The target is a glutaredoxin domain-containing protein from the CS clade. The site of interest spans a helical face, neighbouring strands and nearby loops, and the binder is a nanobody.

Target sequence: MALRCNMRPVSAATTSRRSAIAVTKPASVSRNFAVRVSASAGPVNGMSPELKKSIDDLIATNKIVVFMKGTRQFPMCGFSNTVVQILNVMEVPYQTVNILEDDAVRSGMKEYSQWPTFPQVYINGEFFGGCDIMIEAYQSGELKEQLEIALNS

Starting nanobody: QVQLQESGGGLVQAGGSLRLSCTASGRTFLLMRIGWFRQAPGKDREFVAAIRWEEDSTDNAGSVKGRFTISRDNAKNTVYLQMNSLKPEDTAVYYCAAGYQFDSSAPSKFRYWGQGTQVTVSS

Folding the sequences together gives this model.
């Protein structure tokens, strides 16, 4: 079954291959992107104040949070599955939120993160990136460093 | 926004069983870890057990492990605490609580609380 994630021409239809993902994002996200997309201080369009507070709290209180299609045990999208597999190989604790169970979370997180697709990975309270960014960071060794910092802080 | 209502408390003899229920309502409970604390007279609230809605991940305090089981029914938005082999030491007010901190069981990390239900275990 081809798990189709929204957007990105990356193998969403059939397979998860590193080369297609790694090529698409090296320049725009390799620099200080964690600093660029911090939690918003003000309202988030399309998200109630109560939901925003809940998301803020969830992200602030858990070191690694992944908003994804499906669950950790049953990812519903190839991109979401790839992120879970990377984190499982890294042997780090992480939390997941299945955005397919809550339309308000699904649509609101696009504005919250300023990122239009899932999965969305938050590390140490800040948006890290999606599947493409996770793959690039994993392949470069940068992800290991970021996760060690987050888990030891 | 999240509202929690406990039920199922009462008087039971030692060795008996009781099932507590916590019904959750509100917009954001699906993002939370929901569980049970208890408070005996003159003591601080202590963690009993908790569960996450989207995963079947549960945890129990050591003092109740093997005797208490937490579970959920997503269709009813309800979390259950099945208490078996009850002891007089289990006598307390039991509170349902919900929060966002998934790696801590300290009461200060749970944002929402029910009003509590009394459980009394007679010898």
């Amino acid at each position: 079954m081809a798990l189709r994630c929204n957007m990105r021409p990356v193998s969403a239809a059939t397979t998860s291959r590193r080369s297609a993902i790694a090529v698409t994002k090296p320049a725009s996200v390799s620099r200080n992107f964690a600093v660029r997309v911090s939690a918003s201080a003000g309202p988030v369009n399309g998200m109630s104040p109560e939901l925003k507070k809940s998301i803020d709290d969830l992200i602030a209180t858990n070191k690694i949070v992944v908003f994804m299609k499906g669950t950790r045990q049953f990812p519903m999208c190839g991109f979401s599955n790839t992120v879970v597999q990377i984190l499982n190989v890294m042997e780090v604790p992480y939390q997941t939120v299945n955005i397919l169970e809550d339309d308000a979370v699904r649509s609101g997180m696009k504005e919250y993160s300023q990122w239009p697709t899932f999965p969305q990975v938050y590390i140490n309270g800040e948006f890290f990136g999606g599947c493409d960014i996770m793959i690039e960071a994993y392949q470069s060794g940068e992800l290991k460093e970021q996760l060690e910092i987050a888990l030891n802080s | 926004q999240v509202q929690l209502q406990e039920s199922g408390g009462g008087l039971v003899q030692a060795g008996g069983s009781l099932r507590l229920s916590c019904t959750a309502s509100g917009r954001t409970f699906l993002l939370m870890r929901i569980g049970w604390f208890r408070q005996a007279p003159g003591k601080d609230r202590e963690f009993v057990a908790a569960i996450r809605w989207e995963e079947d991940s549960t945890d129990n305090a050591g003092s109740v492990k093997g005797r208490f089981t937490i579970s959920r029914d997503n269709a009813k938005n309800t979390v259950y605490l099945q208490m078996n082999s009850l002891k007089p030491e289990d006598t307390a007010v039991y509170y349902c609580a919900a929060g966002y901190q998934f790696d801590s069981s300290a009461p200060s990390k749970f944002r929402y609380w029910g009003q509590g239900t009394q459980v009394t275990v007679s010898s």

All structures and binding effects here are computed, not measured. Numbering runs sequentially along each chain, without an antibody scheme. Each round edits the running best nanobody, initially the starting design.

Round 1. The starting design has no reliable placement on the target. What does serine in place of Glu54, in CDR2, do?

Result: The variant is predicted to bind much more tightly and becomes the running best. The serine lightly touches target Thr71, Thr96, Val97, Asn98 and Glu101. Removing a negative charge near that glutamate probably relieves repulsion.

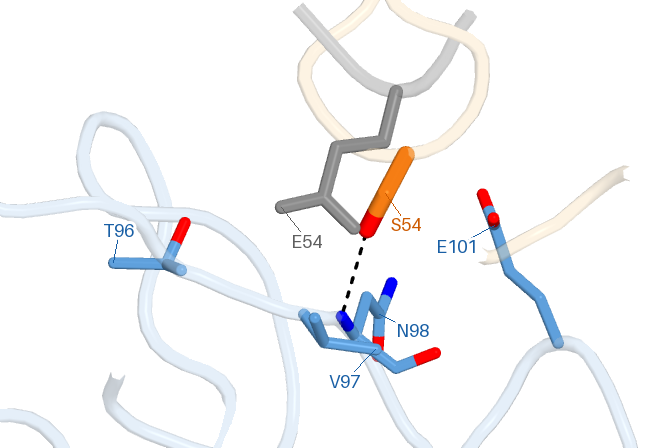
Serine (orange) in place of Glu54 (gray), with target Thr96, Val97, Asn98 and Glu101 (blue). Throughout, dashed lines are the polar contacts of just the one model drawn; the discussion ignores those that don't recur across predictions.

Round 2. Asp103 in CDR3 makes no lasting target contact. What happens with glycine in its place?

Result: Predicted binding is much weaker, and the nanobody has no dependable placement. Target contacts do not explain this; glycine may loosen the loop.

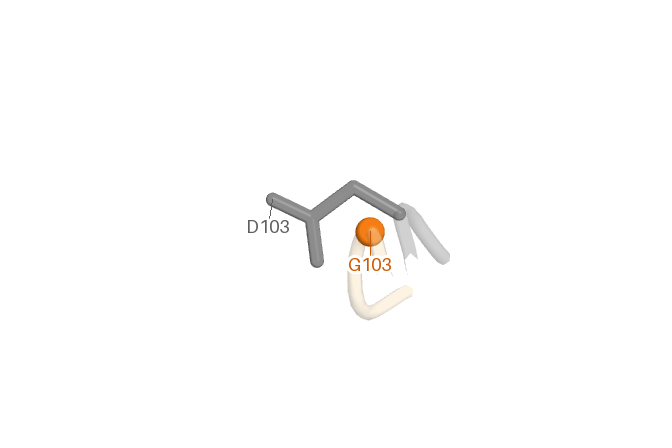
Glycine in place of Asp103, overlaid on the earlier pose.

Round 3. Phe102 in CDR3 rests against target Leu58 and Gln95. How does glycine fare here?

Result: The edit is predicted to weaken binding. The nanobody sits differently, with the glycine just grazing target Glu50, suggesting that the ring helps position it.

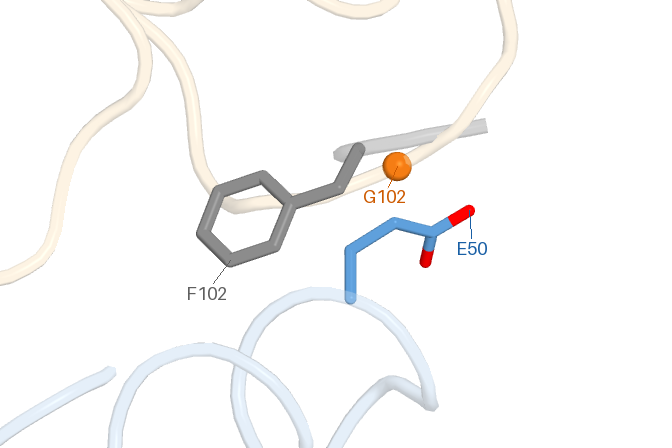
Glycine in place of Phe102, with target Glu50 and the earlier binder overlaid on the new pose.

Round 4. Glu55 in CDR2 hydrogen-bonds to target Thr96. What about aspartate in its place?

Result: This variant is predicted to bind more weakly, and its placement is uncertain. The charge is unchanged, so reach probably matters.

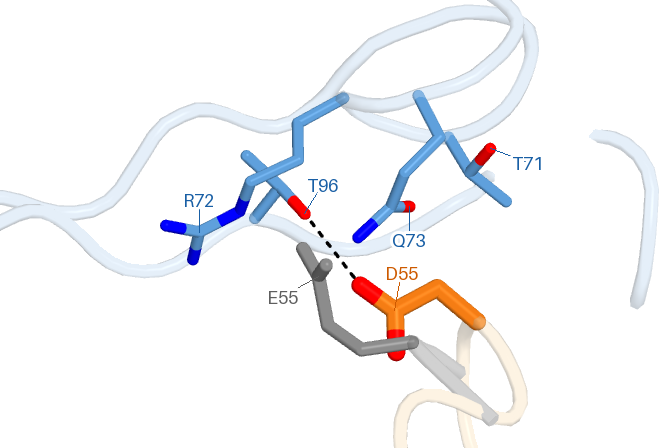
Aspartate in place of Glu55, with target Thr71, Arg72, Gln73 and Thr96.

Round 5. Tyr100 in CDR3 lies against target Ser54, Asp57, Leu58 and Thr61, hydrogen-bonding to that serine and, through its backbone, to target Asn62. What does methionine do here?

Result: It is predicted to weaken binding greatly, and no convincing pose emerges. A flexible chain presumably cannot replace the broad ring and its hydroxyl.

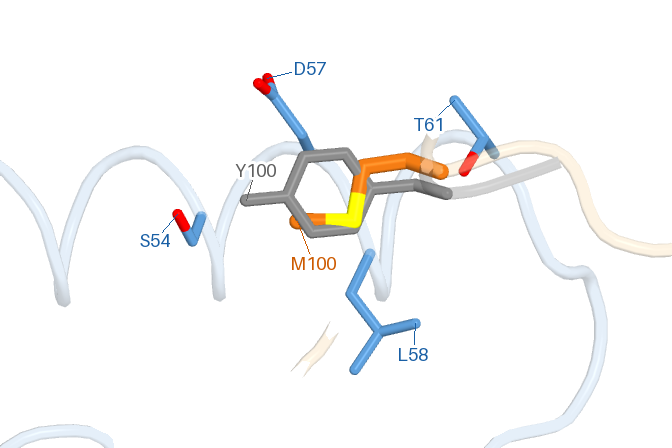
Methionine in place of Tyr100, with target Ser54, Asp57, Leu58 and Thr61.

Round 6. Arg111 in CDR3 forms a salt bridge with target Asp57, close to the like charge of target Lys53. What if lysine takes its place?

Result: Predicted binding is about the same, and arginine stays. Lysine remains near target Lys53 without the bridge, so that bridge seems dispensable.

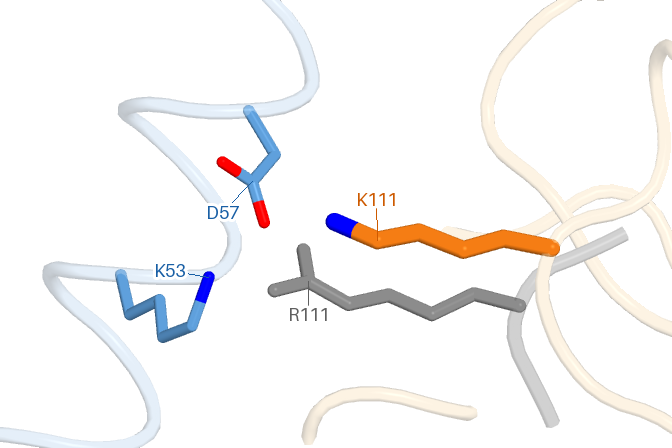
Lysine in place of Arg111, with target Lys53 and Asp57.

Round 7. Asp56 in CDR2 has no stable partner on the target. What comes of glycine in its place?

Result: The edit is predicted to strengthen binding and is kept. Glycine has no partner either, but binder Leu30 now meets target Val97, and the backbone of binder Tyr100 hydrogen-bonds to target Thr61. Added flexibility or reduced negative charge may improve the seating.

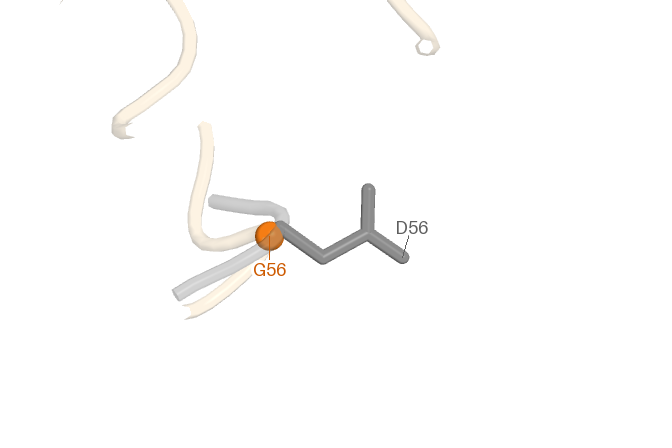
Glycine in place of Asp56.

Round 8. Binder Arg111 still pairs with target Asp57 beside target Lys53. How does phenylalanine compare?

Result: The variant is predicted to bind much more weakly. The ring finds no steady contact. Although binder Arg52 gains a hydrogen bond to the target Thr96 backbone, binder Leu30 loses target Val97 and Val105, and binder Leu31 loses target Leu58. Since lysine was tolerated, this position may need a flexible, positive side chain.

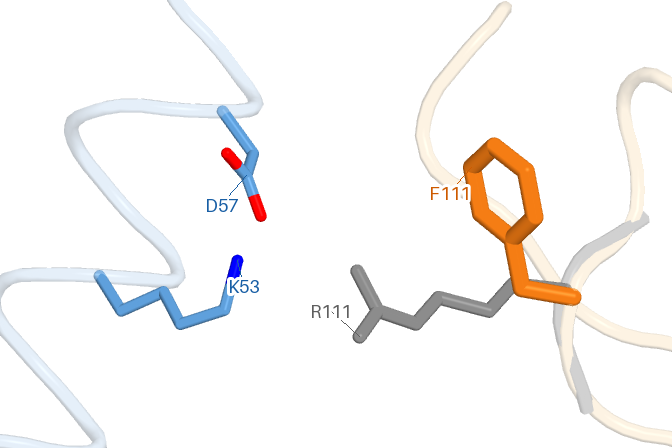
Phenylalanine in place of Arg111, with target Lys53 and Asp57.

Round 9. Binder Glu55 now forms a salt bridge with target Arg72 and hydrogen-bonds to the side chain and backbone of target Thr96. What would histidine do?

Result: Predicted binding weakens sharply, leaving no trustworthy pose. Histidine lacks the negative charge that probably anchors this spot.

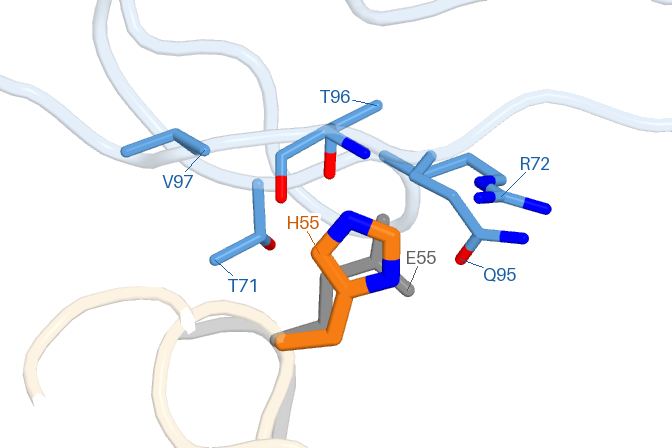
Histidine in place of Glu55, overlaid on the earlier pose, with target Thr71, Arg72, Gln95, Thr96 and Val97.

Round 10. Leu31 in CDR1 nestles among target Ser54, Ile55, Leu58 and Val97. What about phenylalanine in its place?

Result: The design is predicted to bind more weakly, even though the ring keeps those neighbours and adds target Leu51 and Val105. The contacts offer no clear explanation; leucine's shape may simply fit better.

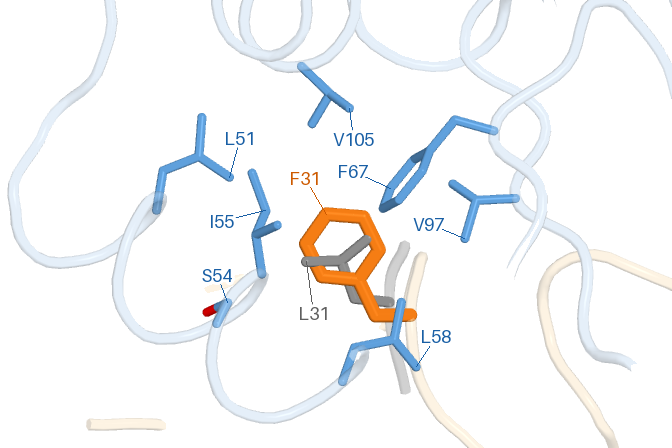
Phenylalanine in place of Leu31, with target Leu51, Ser54, Ile55, Leu58, Phe67, Val97 and Val105.

Round 11. Thr28 in CDR1 makes no persistent target contact. What follows from serine in its place?

Result: Weaker binding is predicted. Serine only brushes target Asp102, leaving the cause unclear, though threonine's branching may steady the loop.

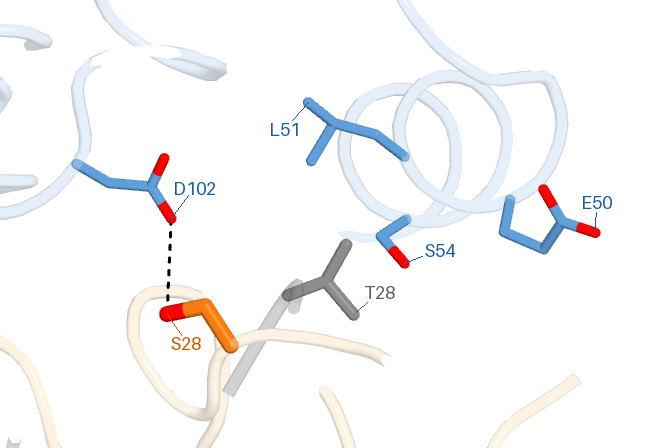
Serine in place of Thr28, with target Glu50, Leu51, Ser54 and Asp102.

Round 12. Arg52 in CDR2 hydrogen-bonds to target Gln95 and lies near target Arg72. How does asparagine fare?

Result: This variant is predicted to bind more tightly and becomes the running best. Asparagine scarcely reaches target Gln95, but binder Trp53 gains a hydrogen bond to target Glu101, and the binder Phe102 backbone gains one to target Asn62. Relieving repulsion between the arginines plausibly contributes.

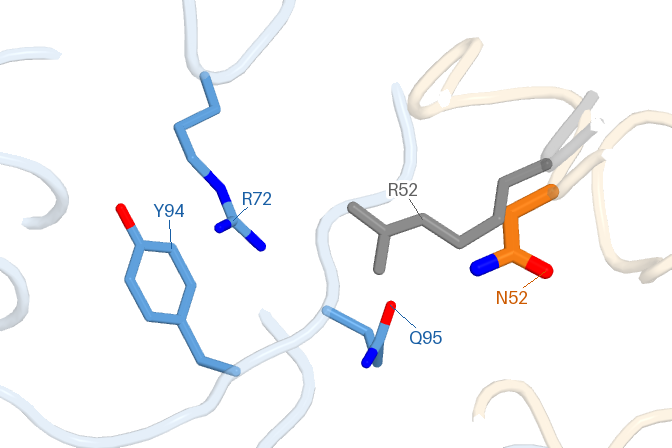
Asparagine in place of Arg52, with target Arg72, Tyr94 and Gln95.

Round 13. Binder Asp103 still has no lasting target contact. What does glycine do in this updated design?

Result: It is again predicted to weaken binding greatly, with no reliable pose. The repeat supports a role for aspartate in shaping CDR3.

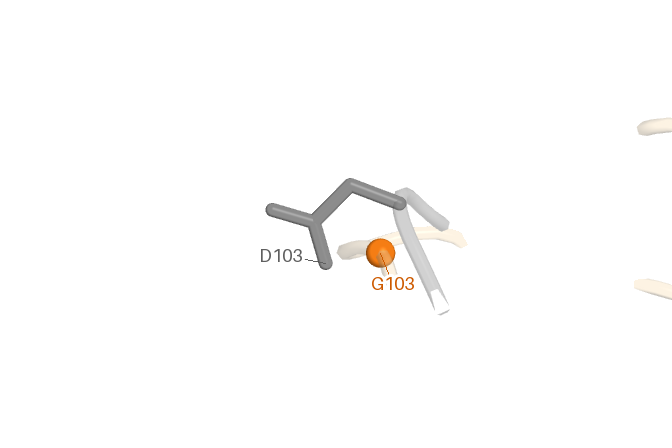
Glycine in place of Asp103, overlaid on the earlier pose.

Round 14. Arg33 in CDR1 has no steady target partner. What if threonine takes its place?

Result: Predicted binding is essentially unchanged, and arginine stays. Threonine also lacks a partner. Shifts elsewhere may cancel: binder Asn52 gains a hydrogen bond to target Gln95, while binder Tyr100 loses its bond to target Thr61 and binder Leu30 leaves target Asp102.

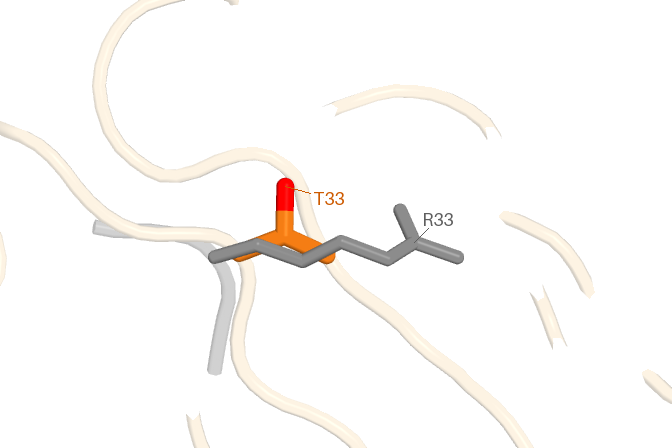
Threonine in place of Arg33.

Round 15. Binder Phe102 now lies against target Leu58, Asn62 and Gln95, its backbone bonded to that asparagine. How does glycine fare in this setting?

Result: The variant is predicted to bind much more weakly. Glycine merely skims target Asn62 and Gln95. Binder Gln101 gains hydrogen bonds, but binder Leu31, Trp53 and Tyr100 lose contacts, suggesting that the ring supports the wider interface.

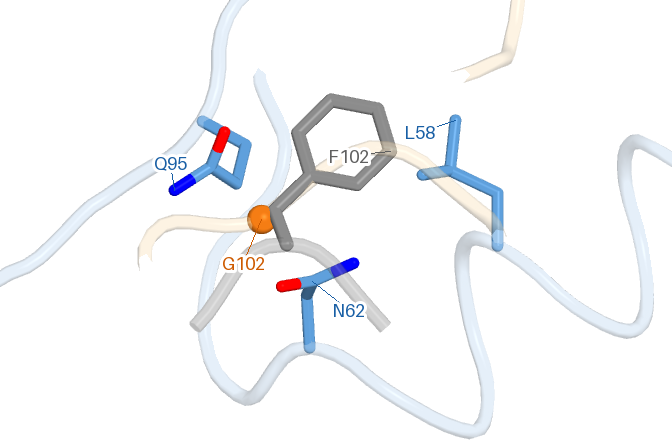
Glycine in place of Phe102, with target Leu58, Asn62 and Gln95.

Round 16. Binder Glu55 pairs with target Arg72 and both touches and hydrogen-bonds to target Thr96. What about serine in its place?

Result: Much weaker binding is predicted, with no settled placement. Short and neutral, serine probably cannot span those partners.

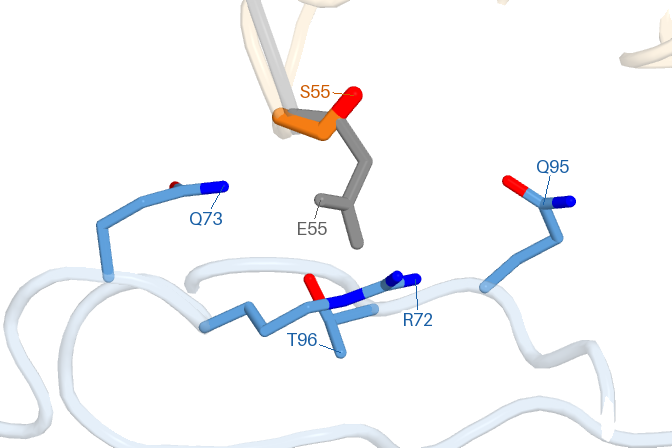
Serine in place of Glu55, overlaid on the earlier pose, with target Arg72, Gln73, Gln95 and Thr96.

Round 17. Binder Asn52 lightly touches target Gln95. What does serine do here?

Result: The edit is predicted to weaken binding. Serine keeps the light touch, but the bond from binder Trp53 to target Glu101 disappears. Asparagine may therefore help orient its neighbour, beyond simply being uncharged.

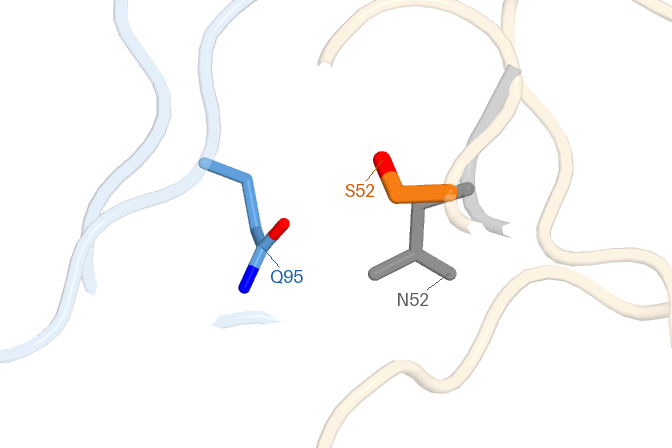
Serine in place of Asn52, with target Gln95.

Round 18. With binder Glu55 engaging target Arg72 and Thr96, how does aspartate compare now?

Result: It is predicted to bind more weakly. Aspartate keeps the salt bridge and meets target Thr71, but gives up target Thr96, while binder Trp53 and Ser54 lose hydrogen bonds to target Glu101 and Asn98, respectively. Glutamate's length seems necessary to hold both partners.

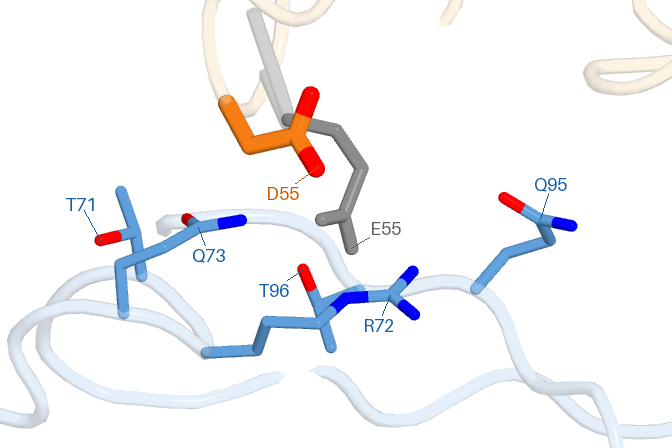
Aspartate in place of Glu55, with target Thr71, Arg72, Gln73, Gln95 and Thr96.

The best design overall comes from round 12 and carries serine in place of Glu54, glycine in place of Asp56 and asparagine in place of Arg52. It is predicted to bind much more tightly than the start, with moderate confidence in the modelled interface.

Final nanobody: QVQLQESGGGLVQAGGSLRLSCTASGRTFLLMRIGWFRQAPGKDREFVAAINWSEGSTDNAGSVKGRFTISRDNAKNTVYLQMNSLKPEDTAVYYCAAGYQFDSSAPSKFRYWGQGTQVTVSS

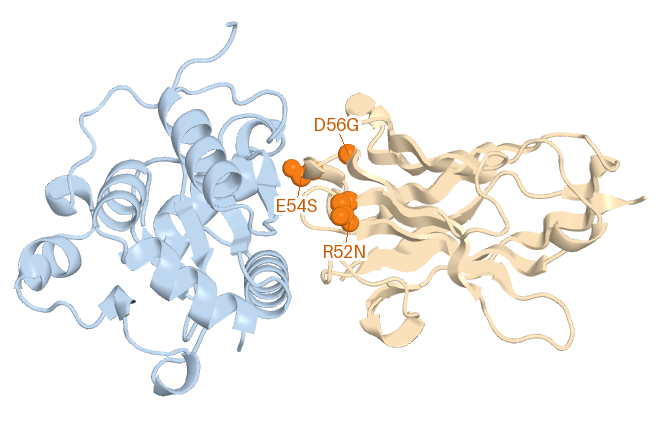
The final complex, with the target pale blue, the binder pale orange and side chains that differ from the start as orange spheres.

Against this target, the predictions favor aromatic rings at binder positions 100 and 102, around target Leu58, and leucines at binder positions 30 and 31, over target Val97. In CDR2 they favor glutamate at 55 to span target Arg72 and Thr96, surrounded by neutral residues: asparagine at 52, a hydrogen-bonding tryptophan at 53, serine at 54 and glycine at 56. The model also links binder Arg27 to target Glu50 and Ser54, binder Thr28 to target Asp102, and binder framework Arg72 to target Glu101, although binder positions 27, 30, 53 and 72 are untested.

The predictions argue against restoring like charges near target Arg72 or Glu101, shortening binder Glu55, or placing phenylalanine at binder position 31 or 111, the latter accepting arginine or lysine. They also favor keeping binder Thr28 and Asp103, since a residue can matter even when it has no steady contact with the target.